A tryptophan, set in a helix beside a glutamate, stands out at this site on the polyisoprenoid-binding protein from Betaproteobacteria. The binder is a 75-residue miniprotein. All structures and outcomes here are computed by a model, and none is measured.

Target sequence: MKRLFSALLIATSALAAHAATLQPAKSDVSFTFKQMGVPVDGTFKKFEAALDFDAKKPEAGKIAFTVDLGSVSLGDASFDAELAKAPWFDTKRNGKATFVSSAIKPTGPGKYDVAGKLTIKGASRDVTVPITVAGGIASGSVAIKRLDFKIGDGEWADTSMVANDVTVKFKLAFAGL

Starting binder: EKIEFKNGELIYEIKLKYKKDNGEEVEITFFLVLEDNKYKLYIKFDDEDIEPFLFLPFDSVKEFKEAIKKYLKKQ

A model of the two together, with the target as the first chain:
């Protein structure tokens, strides 16, 4: 009986070979916001993605993306530590941001609109992310409103100091894409 | 009046009136501090505690003054 399970596992492993594998060292997740009208850039150094995608049947695809919020970098340890605190990411209680797709719609050659649920700091919003796939890289940008996710509450909820709009940019390299 | 920062040298200080989104006016003090060869900005609302004003390292006092001018024009 154990031999039949081994054969089935081998067969399912061959089918799983169609799943794309994230290459983190070739990937980048960044964001830009304005503080006092001056652009500020940050990155996330730790993230994971699960991609089940076939360009011939894109609507059947699934995308799950996870960012470790504690991996944020503004290039300064004291600024990074401030973002981990309760008014900002509150990483002790909310260590991850997630995006889970609900629909993928082709919009042109190598271009897709990916609808899904973005969850940050325990709050969720439906978003649609335009994505370009070329050369094994899924790339794009999305605008979010930080206050929809209570990022920067209290005195920081006033948008004249820290703008509400945040642009998130990504380049996600996948082996098998 | 001399204000000391634990990890740096206070380079420049400016007080201004700030109008919140709800129309309330508060006094804001900005502190430009040289820490580890970077200019960092700290803020105080009225008489509350001094806290970091996140994410604006400046290369010079001139850049700080120009950023404040832009901010005040937005008000």
């Amino acid at each position: 009986m154990k031999r039949l399970f081994s054969a089935l596992l081998i067969a399912t492993s061959a089918l799983a070979a169609h799943a794309a594998t994230l290459q983190p060292a070739k990937s980048d997740v960044s964001f830009t916001f304005k503080q006092m009208g001056v652009p500020v850039d940050g990155t996330f150094k730790k993230f994971e993605a699960a991609l089940d995608f076939d360009a011939k049947k894109p609507e059947a695809g699934k995308i799950a993306f996870t960012v470790d919020l504690g991996s944020v970098s503004l290039g300064d340890a004291s600024f990074d530590a401030e973002l981990a605190k309760a008014p900002w990411f509150d990483t002790k209680r909310n260590g991850k941001a997630t995006f889970v797709s609900s629909a993928i719609k082709p919009t042109g050659p190598g271009k897709y609109d990916v609808a899904g649920k973005l969850t940050i700091k325990g709050a969720s919003r439906d978003v649609t992310v335009p994505i370009t796939v070329a050369g094994g890289i899924a790339s794009g940008s999305v605008a979010i409103k930080r206050l929809d996710f209570k990022i920067g509450d209290g005195e920081w909820a006033d948008t004249s100091m820290v703008a509400n709009d945040v642009t998130v940019k990504f380049k996600l390299a996948f082996a098998g894409l | 009046e001399k204000i000391e920062f634990k990890n740096g040298e206070l380079i420049y200080e400016i007080k201004l009136k700030y109008k919140k989104d709800n129309g309330e006016e508060v006094e804001i003090t900005f502190f430009l501090v040289l820490e580890d060869n970077k200019y960092k900005l700290y803020i105080k609302f009225d008489d509350e505690d001094i806290e970091p004003f996140l994410f604006l390292p400046f290369d010079s006092v001139k850049e700080f003054k120009e950023a404040i001018k832009k901010y005040l024009k937005k008000q």

The starting binder has no reliable pose on the target. It serves as the first working design, the best so far, on which each mutant is built and against which it is judged.

The first mutant carries K40->E in the binder's third strand and P52->T in a loop, neither original residue having contacts that can be assigned. It ranks lower and is dropped. The pose remains undefined, so the structure offers no explanation.

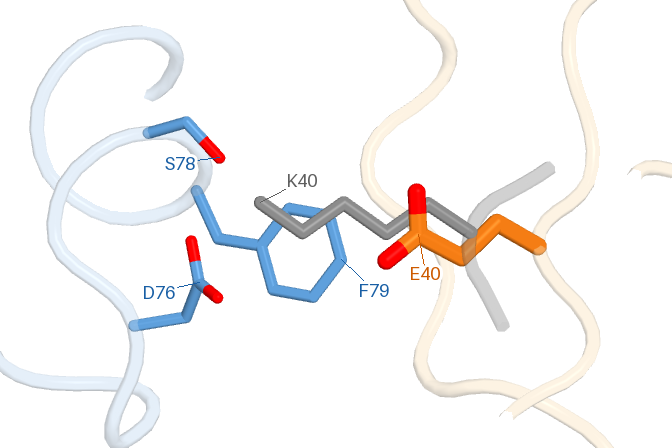
K40->E near target D76, S78 and F79, with the old side chain gray, the new one orange and target residues blue. In every panel, a dashed line is a polar contact in that particular model; a bond that most other predictions lack is treated as absent in the text.

The next mutant pairs F53->H in that loop with Y71->F in the helix, again with no known contacts to start from. Computed binding goes up, and this becomes the working design. A defined pose appears, with H53 grazing target E82 and W156, and F71 resting against target M36 and M161. Removing a hydroxyl plausibly suits those greasy methionines, although either mutation could be responsible.

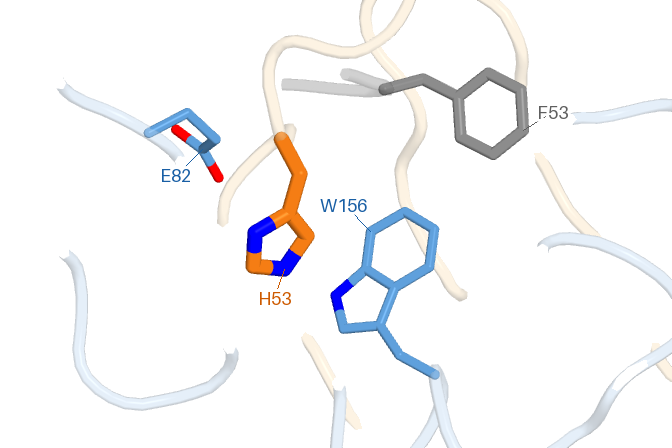
F53->H with target E82 and W156, the old binder laid onto the new pose.

L54->M and F55->M alter neighboring loop residues. Binder L54 lightly contacts target F79 and E82, while F55 lies against target Q35, M36 and M161. Predicted affinity is about level, and neither mutation is kept. M54 meets target S78 and F79, and M55 meets Q35 and W156, so the flexible methionines seem to exchange one set of contacts for a comparable one.

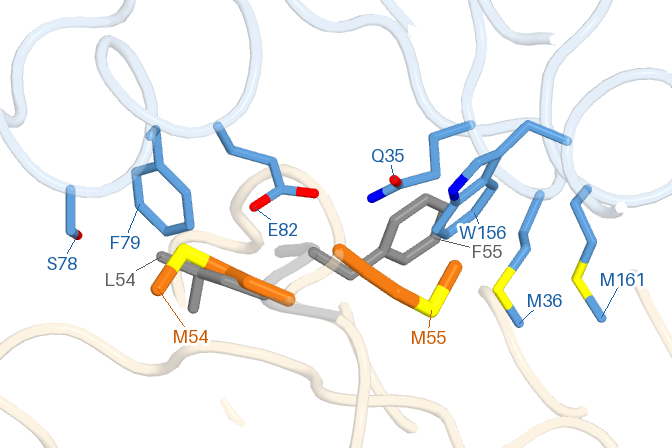
F55->M and L54->M with target Q35, M36, S78, F79, E82, W156 and M161.

K74->S shortens a lysine at the end of the binder's helix that only brushes target G37. The ranking is essentially unchanged, and the lysine stays. Serine makes no lasting contact, suggesting that this peripheral position contributes little.

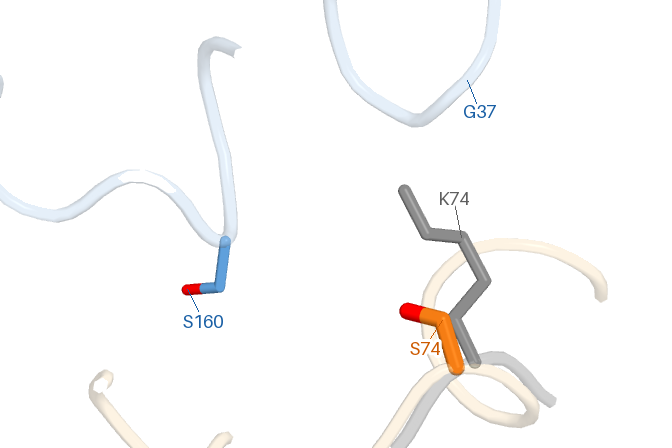
K74->S with target G37 and S160.

F30->Y, F55->W and F71->Y change three binder phenylalanines, in the second strand, loop and helix respectively. All contact target M36 and M161, and F55 also reaches Q35. Computed binding goes down sharply, and the mutant is discarded. The defined pose is lost. Hydroxyls beside the methionines may be costly to bury, or the tryptophan may be too bulky, but these effects cannot be separated.

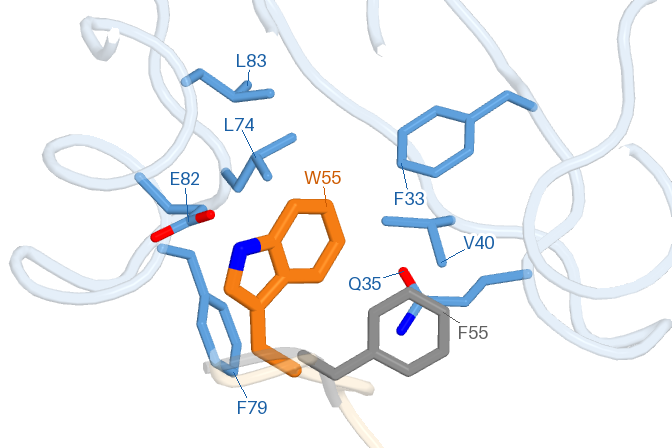
F55->W with target F33, Q35, V40, L74, F79, E82 and L83.

I28->V removes a methyl group from a second-strand residue that sits at the edge of target M161. The mutant ranks higher and is carried forward. V28 has no persistent target contact, but backbone hydrogen bonds appear elsewhere, from binder K19 to target S160 and from binder F55 to target Q35. The benefit is probably indirect, with the smaller side chain letting the binder settle differently.

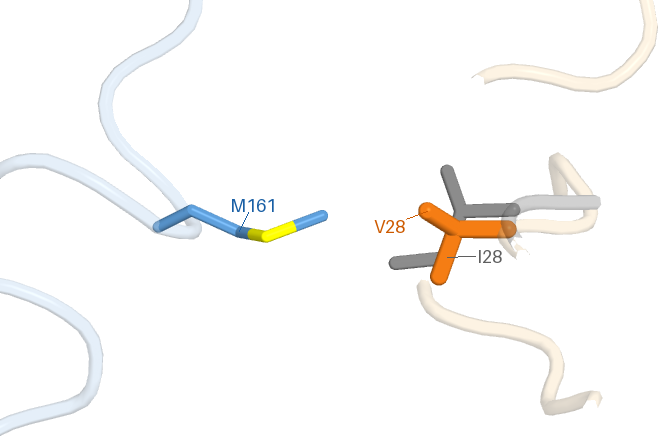
I28->V with target M161.

K40->Y, L54->S and P57->S all involve residues touching target F79. Binder K40 also forms a salt bridge with target D76 and a hydrogen bond to S78, while L54 lies against target S78 and E82. Predicted affinity rises, and all three mutations join the working design. Y40 hydrogen-bonds to target D76 and leans on D76 and F79, whereas both serines make only light contact. Binder L41, I43 and E48 gain contacts with target M36, W156 and E155 respectively, and binder Y18 loses its contact with target S160. Tyrosine suits a spot with both an acid and an aromatic ring, and the serines may give the loop room, though the credit belongs to the set.

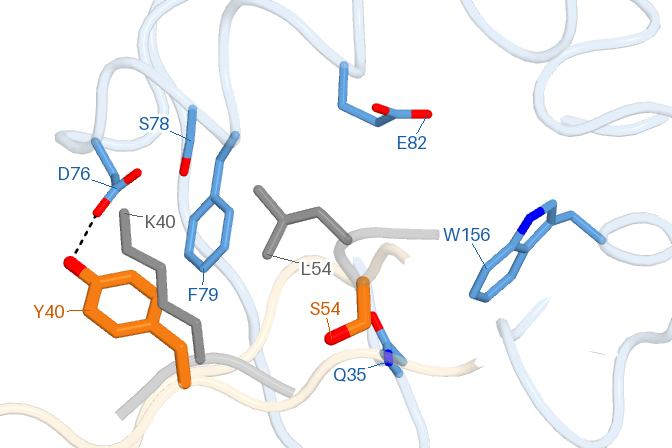
K40->Y and L54->S with target Q35, D76, S78, F79, E82 and W156.

The following mutant combines Y12->D, L41->Q and F55->L. Binder Y12, in the first strand, is off the interface, and L41, in the third, rests on target M36. Binder F55 by now occupies a largely hydrophobic pocket of target F33, V40, L74, F79, E82, L83 and W88. Computed binding goes down, so the working design stands. L55 loses target V40, L74 and the backbone bond to Q35, while Q41 only skims target Q35 and M36. The hydrogen bond from binder H53 to target W88 also disappears. A new salt bridge between binder K38 and target D76 apparently fails to offset the poorer nonpolar fit.

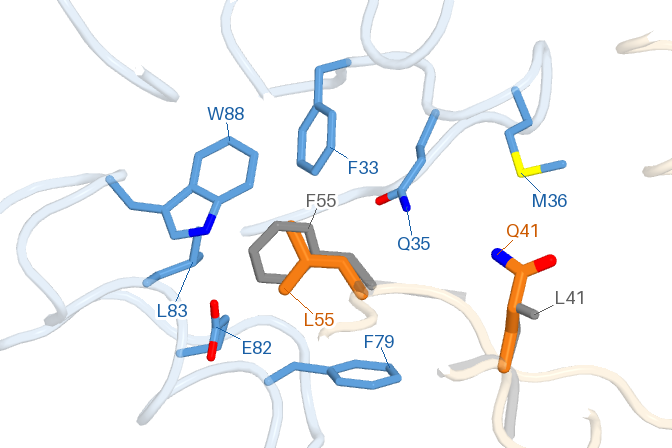
F55->L and L41->Q with target F33, Q35, M36, F79, E82, L83 and W88.

Y12->D and F55->L are then tried alone, changing the same noncontacting tyrosine and pocket phenylalanine. This mutant also ranks lower and is set aside. L55 keeps the backbone bond and most pocket contacts but misses target V40, and binder H53 again loses its bond to target W88. Leucine may fill the pocket less well, although D12, which stays clear of the target, could be disturbing the binder's own sheet.

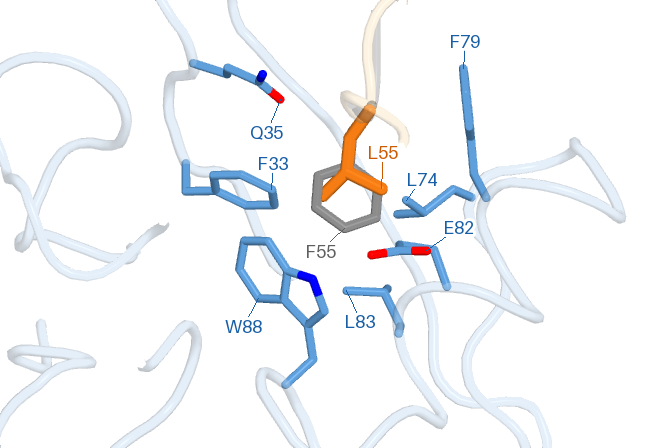
F55->L with target F33, Q35, L74, F79, E82, L83 and W88.

F55->L next accompanies Y18->F and P52->Y. Besides F55 in its pocket, binder Y18 touches target M161 from the first strand, and P52 has no regular partner. Predicted affinity holds roughly steady, and the mutant is not adopted. F18 spreads across target D158, S160 and M161, and Y52 reaches target E155 and W156. These additions may balance the loss of target V40 and E82 from position 55 and of the bond between binder H53 and target W88.

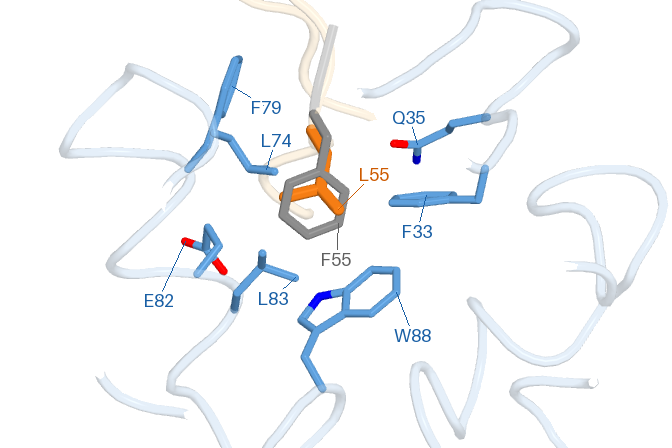
F55->L with target F33, Q35, L74, F79, E82, L83 and W88.

D21->N changes a binder loop residue that hydrogen-bonds with target D158, T159 and S160 while holding its negative charge near D158. It comes with I68->V in the helix, where isoleucine contacts target M36. Computed binding goes up, giving a new working design. N21 retains the backbone bond to target D158 and a hydrogen bond to T159, and V68 draws back from M36. Relief of charge repulsion is a plausible reason, but the valine may also contribute.

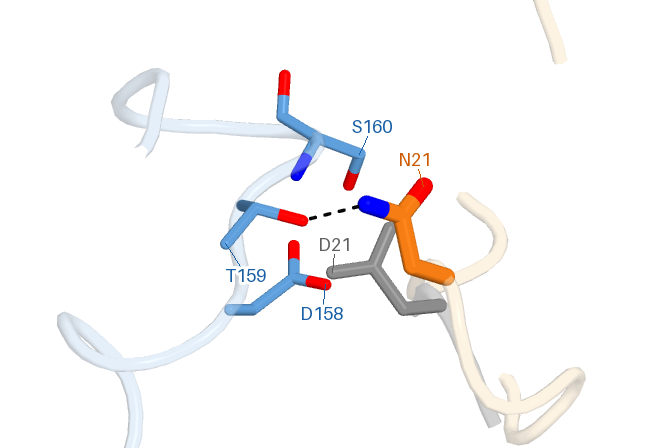
D21->N with target D158, T159 and S160.

N21->D restores the acid where asparagine bonds to target D158 and T159, and A67->V enlarges a helix residue just within reach of target M36 and V38. The mutant ranks about equally, and neither mutation is retained. The like charges are close again, but V67 sits more fully against both hydrophobic residues and binder Y18 gains a hydrogen bond to target D158. Either these gains offset the repulsion or the charge matters little.

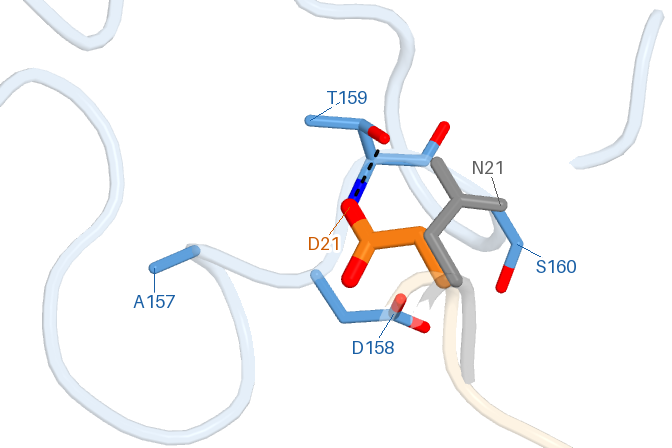
N21->D with target A157, D158, T159 and S160.

F55->L and A67->V together alter the pocket phenylalanine and the alanine bordering target M36 and V38. Predicted affinity falls steeply, and both are rejected. V67 makes the same contacts as in the previous mutant, but L55 keeps only its backbone bond to target Q35. Binder H53 loses its hydrogen bonds to target W88 and W156, and binder S54 its bond to Q35. Because V67 was tolerated before, a loosened loop around the leucine is the likelier cause.

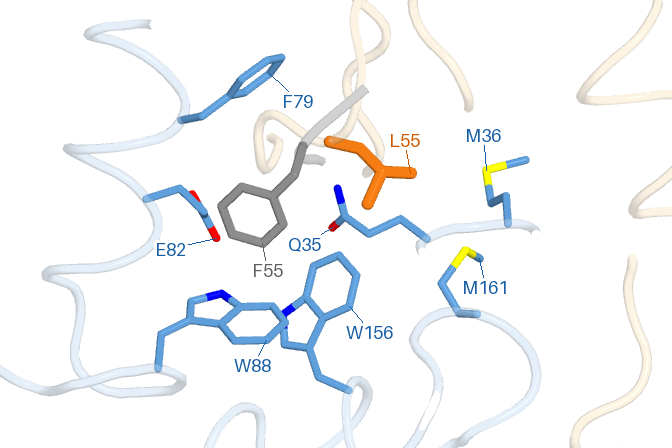
F55->L with target Q35, M36, F79, E82, W88, W156 and M161.

K19->R replaces a first-strand lysine in faint contact with target S160, while L41->Q replaces the leucine on target M36. The mutant ranks far lower and goes no further. R19 behaves much like the lysine, Q41 makes only glancing contact with target Q35 and M36, and binder H53 loses its bond to target W88. A polar amide is probably a poor partner for the methionine, though the arginine cannot be cleared.

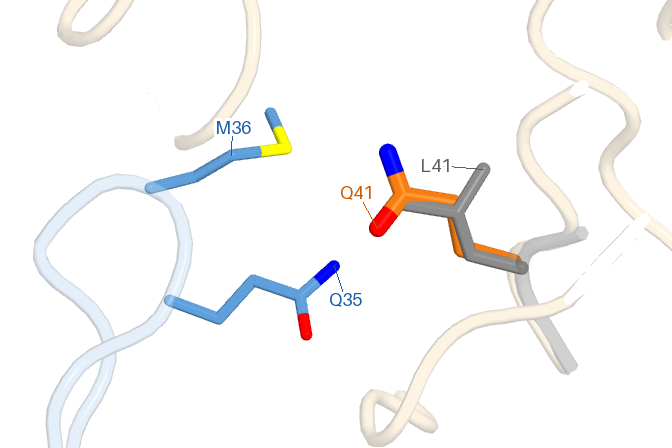
L41->Q with target Q35 and M36.

N7->G, in a binder loop away from the target, is combined with L41->Q and F55->L, at the residues covering target M36 and filling the pocket. Computed binding goes down by a wide margin, leaving the working design in place. G7 makes no contact, and L55 retains the phenylalanine's partners, but Q41 again has little hold on M36. Binder N21, E48 and H53 lose interactions with target D158, E155 and W88 respectively. The glutamine is a recurring suspect, since every mutant carrying it ranks lower, but it is never tested alone.

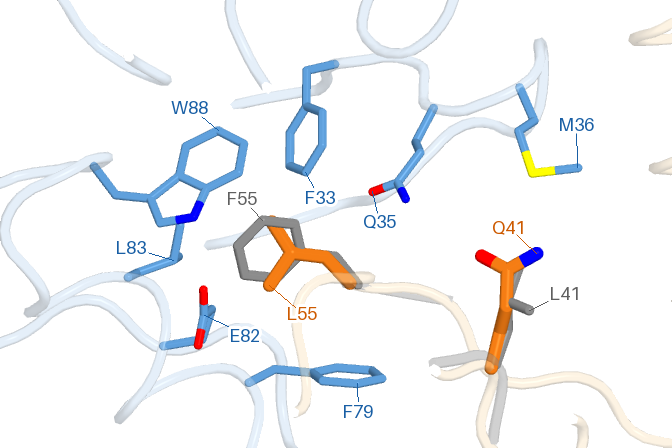
F55->L and L41->Q with target F33, Q35, M36, F79, E82, L83 and W88.

The best design overall carries D21->N, I28->V, K40->Y, F53->H, L54->S, P57->S, I68->V and Y71->F. It ranks far higher than the start, and its interface is predicted with confidence.

Final binder: EKIEFKNGELIYEIKLKYKKNNGEEVEVTFFLVLEDNKYYLYIKFDDEDIEPHSFLSFDSVKEFKEAVKKFLKKQ

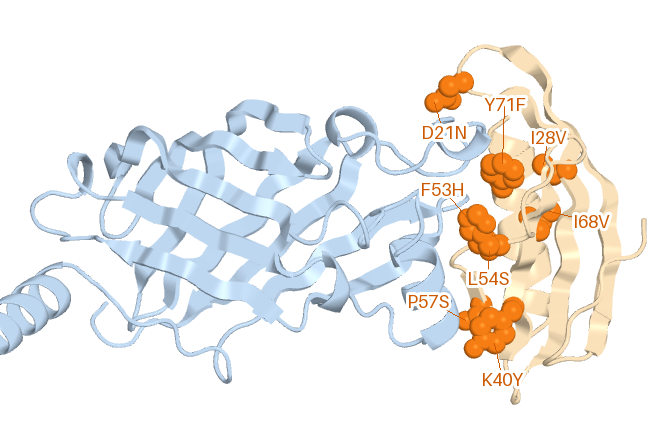
The final complex, with the target pale blue, the binder pale orange and side chains that differ from the start as orange spheres.

The predictions favor a binder that covers two hydrophobic regions of this target. The pocket of target F33, L74, F79, L83 and W88 is best served by phenylalanine at binder position 55. Target M36 and M161 favor nonpolar partners, supplied by binder F30, L41, I43, L56 and F71, while binder I43 and F45 cover target W156. A small valine is preferred at binder position 28, just off the interface.

Around these regions, the favored design places hydrogen-bonding side chains: binder H53 for target W88 and W156, S54 for Q35, Y40 for D76 and N21 for T159. Binder K20 adds a salt bridge to target E155. Mutants with glutamine at position 41, or with tyrosines at 30 and 71 together with tryptophan at 55, are predicted to bind more weakly, and those with leucine at 55 at best break even. Since these changes are only seen in combination, the broader guidance is to avoid polar groups against the methionines and to preserve the fit of the loop in the pocket.